# Fitting a minibinder to a protein adenylyltransferase

The target is a protein adenylyltransferase from a Terriglobia bacterium, or possibly one domain of it: MPESSDPYTYPGTDVLRNVLDIRDAGQLAAFEANATAARLIELDERPLVGQFDVTHLKSIHQHIFQDVYQWAGELRTVNISKGGHLFGVAAFIGPALQEVLRKLSEEHHLRALDARRFATRAGHYMSEINAIHPFRDGNGRTQREFTRELAVQAGFVIDWSRVAREQMTAASMESFKTGDSSEMAALIRLSMR

The starting minibinder has 63 residues: TRKERIIELFLQKLKWSADDDDDDTDKIYKFAVETLKDFFKKIDDDDDDDDIVEIFNELRPKF

A model of the two together, with the target as the first chain:
């Protein structure tokens, strides 16, 4: 965007506006990493109760990022892109998420599937949510926690430390660019204990 | 123990969030201990800060 008018960043920078008014990118990254790690531990101990709908996804983001961003839990209001590909158009994020998560509900939240089939279907939904990219930041952590909670309800344990961050980034980009979520499914299967 | 498990999980979460460029890990380390102290205060844990620091230092090299 020319002359950046992105309301999420401090003028002339790529630094996200934040609760502590941190203007240094390295300091913000360190603060964000530690604050969100603490909130993710809380969810590991006590997952959020919900119906795996849009409200549930937003509540996960809010919980994880509540100490960092005033907009935690809010769907973004600007368009964003990666690698020349536009993520979901901001005006349609709500309806698009509703449709994806309605289909998840129709699939009984992936209950009663074996591990391989669960990973395949979870990879599909994780990739669909990723293509929408509903938040200005924190989509990856929110998607991983949503998927982990879904797995717990389905009788599986996901351990994301079994997957390298670079592998997840590559799988996410492939599904975003091509629509092929098979690598995402493979990584989910690898993460399952 | 529960405290040890929590600190271990924190380090796992932090590793996933950390930048691959780790030239300034001292900053992250300082925030990590402070964050853990606040976390345990919120869950009303009566154990003191010395246990947190000791456990963190024992576990950190594994991550």
């Amino acid at each position: 965007m020319p002359e950046s008018s992105d309301p999420y960043t401090y003028p002339g920078t790529d630094v996200l506006r934040n609760v502590l008014d941190i203007r240094d990118a390295g300091q913000l990254a360190a603060f964000e990493a530690n604050a969100t790690a603490a909130r993710l531990i809380e969810l590991d101990e006590r997952p959020l109760v919900g119906q795996f709908d849009v409200t549930h996804l937003k509540s996960i983001h809010q919980h994880i990022f509540q100490d960092v961003y005033q907009w935690a839990g809010e769907l973004r209001t600007v368009n964003i892109s990666k690698g020349g590909h536009l993520f979901g158009v901001a005006a349609f994020i709500g309806p698009a998420l509703q449709e994806v998560l309605r289909k998840l509900s129709e699939e009984h939240h992936l209950r009663a599937l074996d591990a391989r089939r669960f990973a395949t279907r979870a990879g599909h939904y994780m990739s669909e949510i990723n293509a929408i990219h509903p938040f200005r930041d924190g989509n990856g952590r929110t998607q991983r926690e949503f998927t982990r909670e879904l797995a717990v309800q389905a009788g599986f344990v996901i351990d994301w430390s079994r997957v390298a961050r670079e592998q997840m980034t590559a799988a996410s980009m492939e599904s975003f660019k091509t629509g092929d979520s098979s690598e995402m499914a493979a990584l989910i299967r690898l993460s399952m204990r | 123990t529960r405290k040890e498990r929590i600190i271990e999980l924190f380090l796992q979460k932090l590793k996933w969030s950390a930048d691959d460029d780790d030239d300034d890990t001292d900053k992250i380390y300082k925030f990590a201990v402070e964050t853990l102290k606040d976390f345990f205060k919120k869950i009303d844990d009566d154990d003191d800060d010395d246990d947190i620091v000791e456990i963190f230092n024992e576990l950190r090299p594994k991550f």

The site centers on a target helix displaying small alanines (A30, A33, A37, A38), polar N34 and hydrophobic L40 and I41. The binder's first two helices lie against it, while binder W16 reaches a neighboring patch around target R165.

Every structure and binding effect described here is computed, not measured. Each variant makes one or more swaps in the incumbent, the best design so far, and is compared with it.

## Around target I41

Binder F10, in helix 1, rests against target N34, A37, A38 and I41, while the binder's loop residue D44 has no lasting target contact. What happens to binding with F10M and D44G?

Result: It is predicted to improve, and both swaps are kept. M10 retains N34, A37 and I41 but loses A38, and G44 has no stable partner. Binder D19 replaces D20 in a salt bridge to target R165, binder K27 gains target G26, and binder I6 slips off I41. Flexible methionine plausibly suits this largely nonpolar surface, but neither swap can be credited alone.

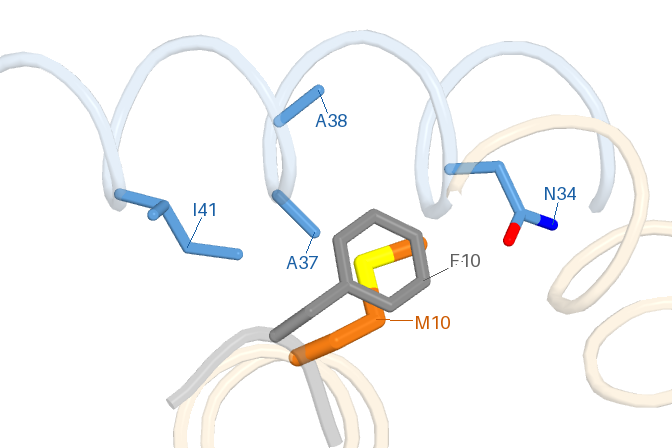
F10M, with the old side chain gray, the new one orange, and target N34, A37, A38 and I41 blue. Here and below, any dashes link polar atoms that lie close in one sampled model; the discussion ignores those that don't recur across predictions.

In helix 2, binder F39 lies against target I41 and E42. Does F39Y leave binding better or worse?

Result: Far worse in the prediction, so the incumbent stays. No reliable bound arrangement emerges. Tyrosine's extra hydroxyl may be awkward to accommodate in this particular design, though there are no contacts to confirm that.

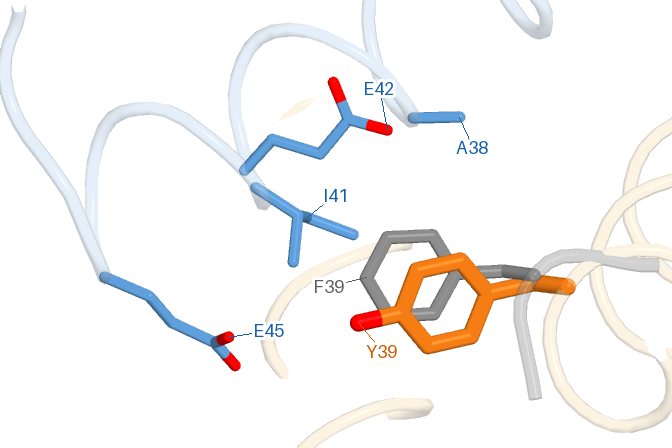
F39Y beside target A38, I41, E42 and E45.

Binder M10 touches target N34, A37 and I41, and the binder's loop residue D19 pairs with target R165. Is M10K with D19N affinity-enhancing, affinity-reducing or neutral?

Result: Strongly affinity-reducing, as modelled, and both swaps are dropped. The binder cannot be placed with confidence. Lysine brings charge to a greasy patch and asparagine removes the charge that paired with R165, so either could be responsible.

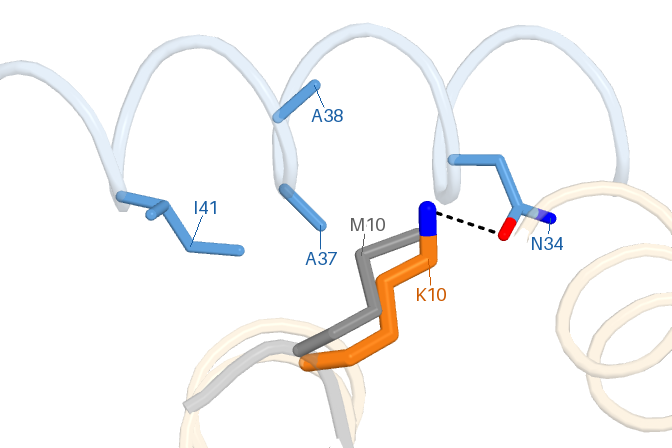
M10K among target N34, A37, A38 and I41.

## The two ends of the target helix

Binder L9 in helix 1 contacts target I41. At the other end, binder K27 in helix 2 touches target G26 and forms a salt bridge with target D24. Should L9R with K27R be considered a downgrade?

Result: No, it is predicted to be essentially a lateral move, and the incumbent stays. R9 keeps I41 and adds salt bridges to target D44 and E45. R27 keeps lysine's partners and reaches target Q27 and A30. Binder I6 regains I41, but binder W16 loses target W160 and binder I28 loses target A33. These losses may offset the gains, and exposed salt bridges often contribute little because water competes for the charges.

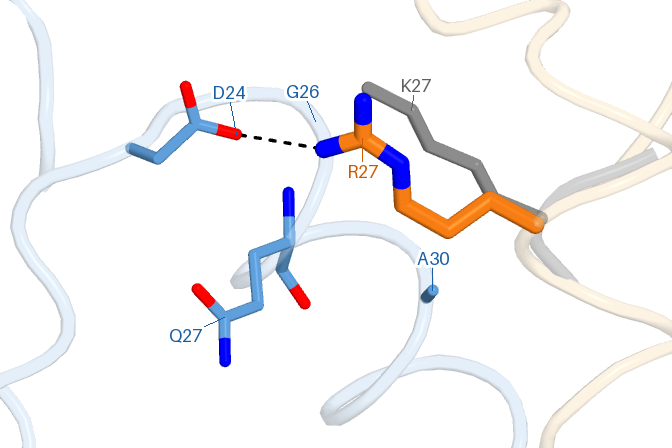
K27R with target D24, G26, Q27 and A30.

Binder I6 in helix 1 only grazes target I41 and E45, while K27 still meets target D24 and G26. Which tag fits I6L with K27I: better, worse or tie?

Result: Worse, by a large computed margin, and neither swap survives. The binding position becomes uncertain. Isoleucine cannot replace lysine's salt bridge, which is one possible cause, though the altered branching at position 6 could also matter.

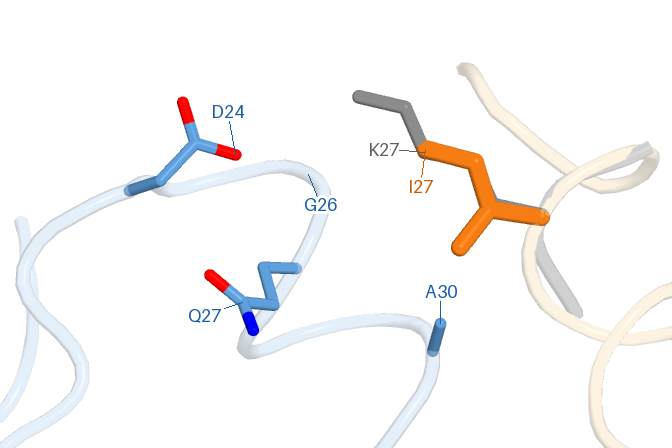
K27I, with the variant overlaid on the earlier design's pose, near target D24, G26, Q27 and A30.

## Helix 2 against target A30 and N34

Binder A32 just brushes target N34, a little along helix 2 from K27 and its bridge to target D24. Suppose someone claims that K27V with A32H makes a better binder. Agree or disagree?

Result: Disagree; it is predicted to bind much worse and is discarded. There is no dependable complex to inspect. Valine removes the charge needed for the bridge, and histidine may crowd N34, but their effects cannot be separated.

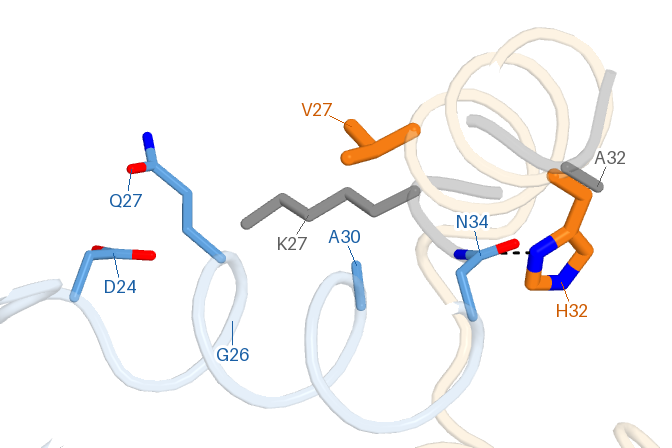
K27V and A32H alongside target D24, G26, Q27, A30 and N34.

Binder F31, also in helix 2, sets its ring against target A30. What happens to binding if we go with F31L?

Result: Predicted binding improves, and this becomes the incumbent. L31 keeps A30 and also reaches the target's own F31 and N34. This single swap earns the credit, perhaps because leucine nestles against the target helix more easily than a broad, rigid ring.

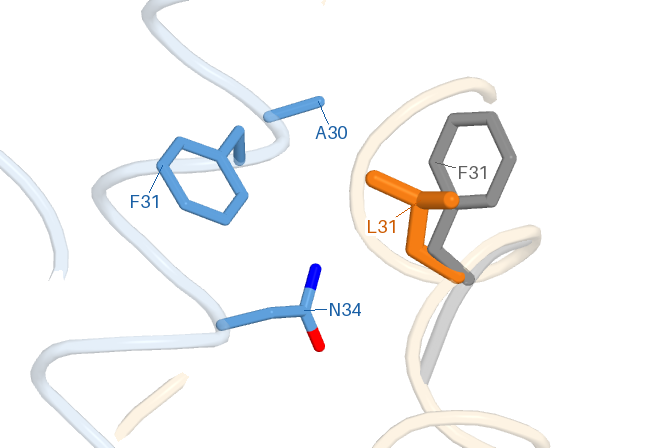
Binder F31L against target A30, F31 and N34.

Binder L31 now touches target A30, F31 and N34. Does L31I leave binding better or worse?

Result: Worse, according to the prediction, so leucine stays. I31 holds A30 and N34 but loses target F31. The side chains are the same size, which points to shape: isoleucine branches nearer the backbone and is generally less comfortable in a helix.

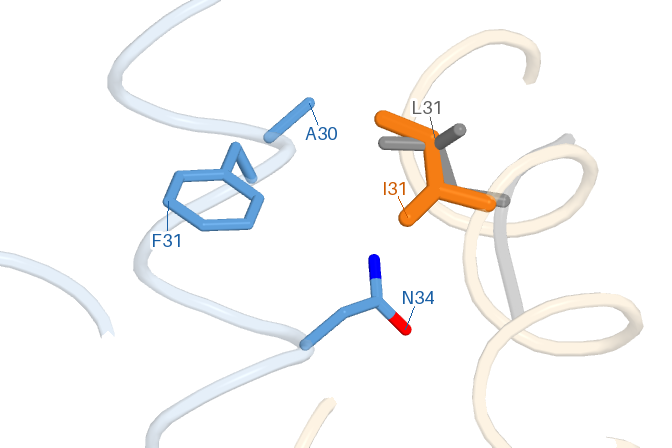
L31I against target A30, F31 and N34.

## The middle of the site and its edges

In helix 1, binder M10 covers target N34, A37 and I41. Binder K13 lies along target A37, L40 and I41 and makes a salt bridge to target D44. Is M10F with K13H affinity-enhancing, affinity-reducing or neutral?

Result: Affinity-enhancing, as computed, and both swaps carry forward. F10 recovers target A38. H13 keeps A37 and L40, gives up I41 and hydrogen-bonds to D44, while binder L9 also loses I41. The two rings may fit well together over the alanines. Position 10 has now changed in both directions in improved variants, each time with another swap, so we cannot rank phenylalanine against methionine.

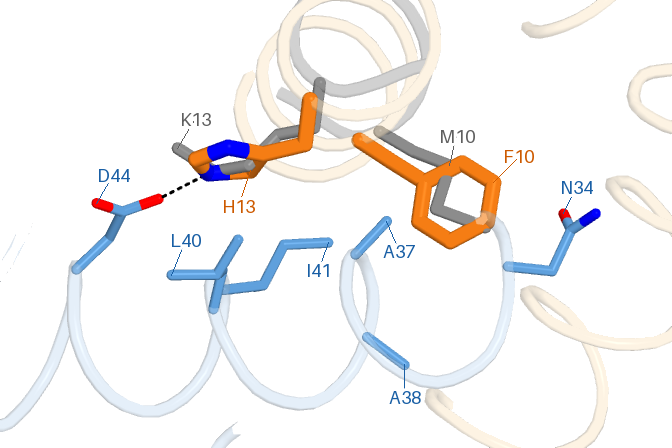
K13H and M10F with target N34, A37, A38, L40, I41 and D44.

The binder's loop residue A18 makes a backbone hydrogen bond to target R165, and binder F39 leans on target I41. Is A18L with F39Y a downgrade?

Result: No, modelled binding is about level, and neither swap is adopted. Both contacts persist, as is reasonable for a backbone bond and a retained aromatic ring. The earlier penalty for tyrosine seems to depend on the surrounding sequence.

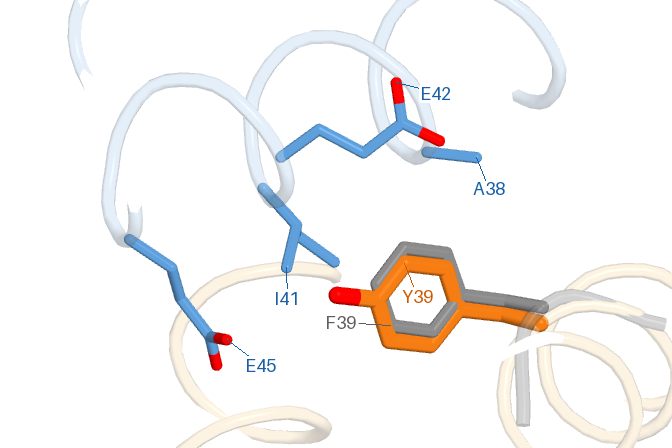
F39Y near target A38, I41, E42 and E45.

In this incumbent, binder A32 has a backbone hydrogen bond to target N34. How should we tag A32R: better, worse or tie?

Result: Worse in predicted binding, so alanine remains. R32 only skims N34. Binder L31 picks up contact with N34, but binder F10 loses N34 and A38, and binder I28 loses target A33. The long side chain probably shifts how both binder helices sit.

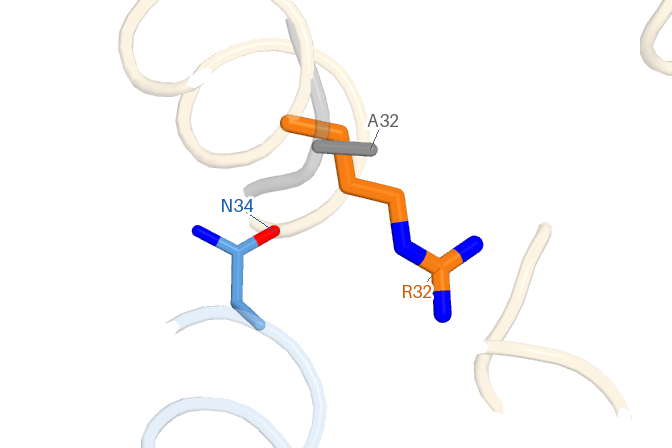
A32R next to target N34.

Binder H13 touches target A37 and L40 and hydrogen-bonds to target D44. Binder I28, in helix 2, covers target A30 and A33 and makes a backbone hydrogen bond to N34. The claim is that H13D with I28Q binds better. Agree or disagree?

Result: Disagree; predicted binding is far worse, and the pair is rejected. No convincing docked structure appears. Aspartate could repel target D44, while glutamine puts a polar group over the alanines. Either might account for the loss.

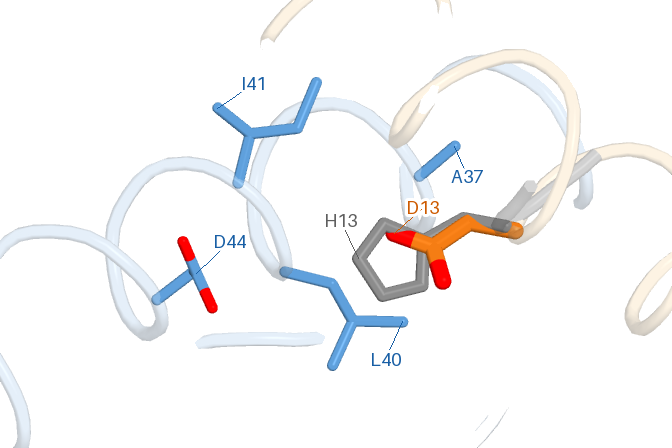
H13D beside target A37, L40, I41 and D44.

Binder F39 still rests on target I41. What happens if we make F39Y alone in the current incumbent?

Result: Nothing really; predicted binding is roughly unchanged, and F39 stays. Y39 keeps I41, and binder D19 gains a salt bridge to target R165. Tolerance of tyrosine therefore does not require A18L. It presumably comes from one or more of F31L, M10F and K13H, all adopted since F39Y was first tried.

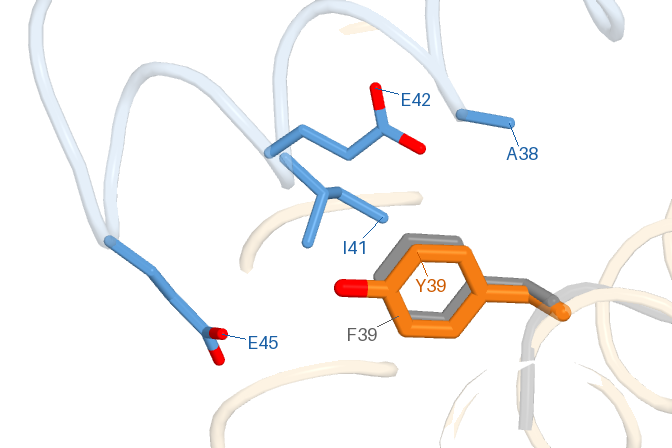
F39Y with target A38, I41, E42 and E45.

## Helix 1 and the loop toward target R165

Binder I6 contacts target I41, and binder F10 spans target N34, A37, A38 and I41. Would you classify I6E with F10H as affinity-enhancing, affinity-reducing or neutral?

Result: Sharply affinity-reducing in the prediction, so the incumbent holds. The binder has no well-defined placement. Both swaps put polar groups against I41, where they would likely shed water without finding good replacement partners.

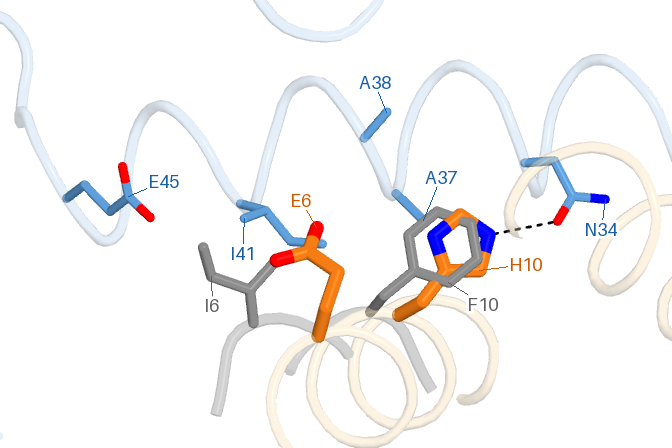
F10H and I6E near target N34, A37, A38, I41 and E45.

Farther along helix 1, binder L14 sits on target A33, N34 and A37, and binder S17 touches A33. Should L14E with S17D count as a downgrade?

Result: Yes, a large predicted downgrade, and both are left behind. The modelled complex is too uncertain to read contacts from. Alanines offer nothing to stabilize a carboxylate, so burying either new charge is probably costly, as is losing leucine's packing.

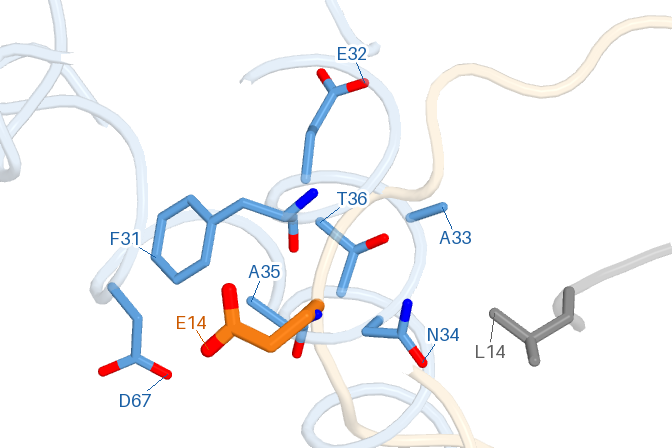
L14E, with the variant superimposed on the earlier design's pose, near target residues including A33, N34 and T36.

Binder A18 bonds through its backbone to target R165. In helix 2, the binder's D24 only grazes target G26, and its E34 has no consistent target partner. Are A18L, D24I and E34Q together a downgrade?

Result: No, a predicted upgrade, and all three are kept. L18 preserves the backbone bond, I24 brushes target A29, and Q34 still lacks a steady partner, while binder W16 loses target A164. These contacts do not explain the gain. Removing two negative charges from a very acidic binder might help, but no swap is isolated.

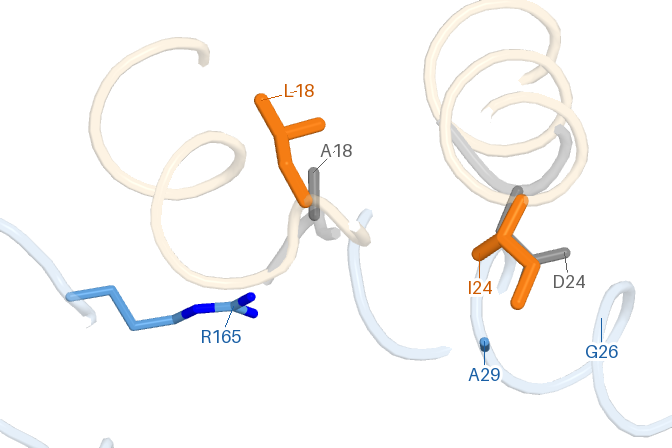
A18L and D24I with target G26, A29 and R165.

## What this target wants

That variant is the best overall, with a confidently modelled interface and far better predicted binding than the start. It carries K13H, A18L, D24I, F31L, E34Q and D44G, with position 10 back at phenylalanine.

Its sequence is: TRKERIIELFLQHLKWSLDDDDDITDKIYKLAVQTLKDFFKKIGDDDDDDDIVEIFNELRPKF

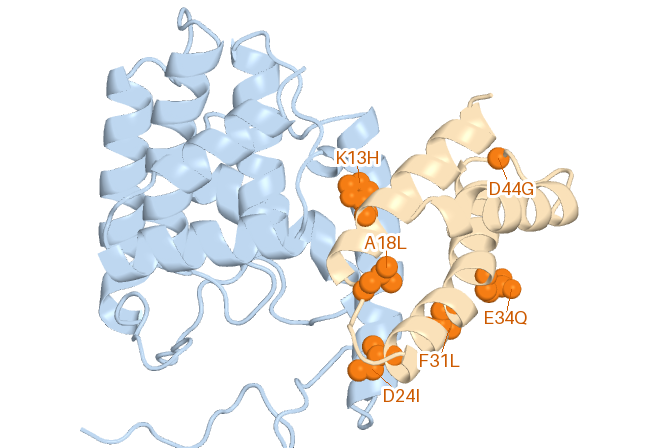
The whole final complex, with the target pale blue, the binder pale orange and side chains that differ from the start as orange spheres.

The predictions favor a hydrophobic face over the target's alanines and I41, supplied by binder I6, F10, L14, I28, L31 and F39. The clearest single-swap gain is at binder position 31, where leucine outperforms phenylalanine and isoleucine, although only its A30 contact persists in the final model. At position 39, phenylalanine is safer than tyrosine, which is neutral or very costly depending on its background.

Around that face, the favored design has a small A32 whose backbone bonds to target N34, and H13 bonding to target D44. Binder W16 fills the patch formed by target R144, W160, V163, R165 and M168, although no variant tests it. Position 18 bonds to R165 through its backbone with either alanine or leucine. Lysine or arginine looks safest at binder position 27, on evidence from paired swaps only.

The predictions disfavor bulk at binder position 32 and give no clear reward for extra salt bridges at the rim. Above all, they disfavor variants that put an acid at position 13 or 17, or charged or polar side chains at 6, 10, 14 or 28, though each of those swaps is tested only alongside another.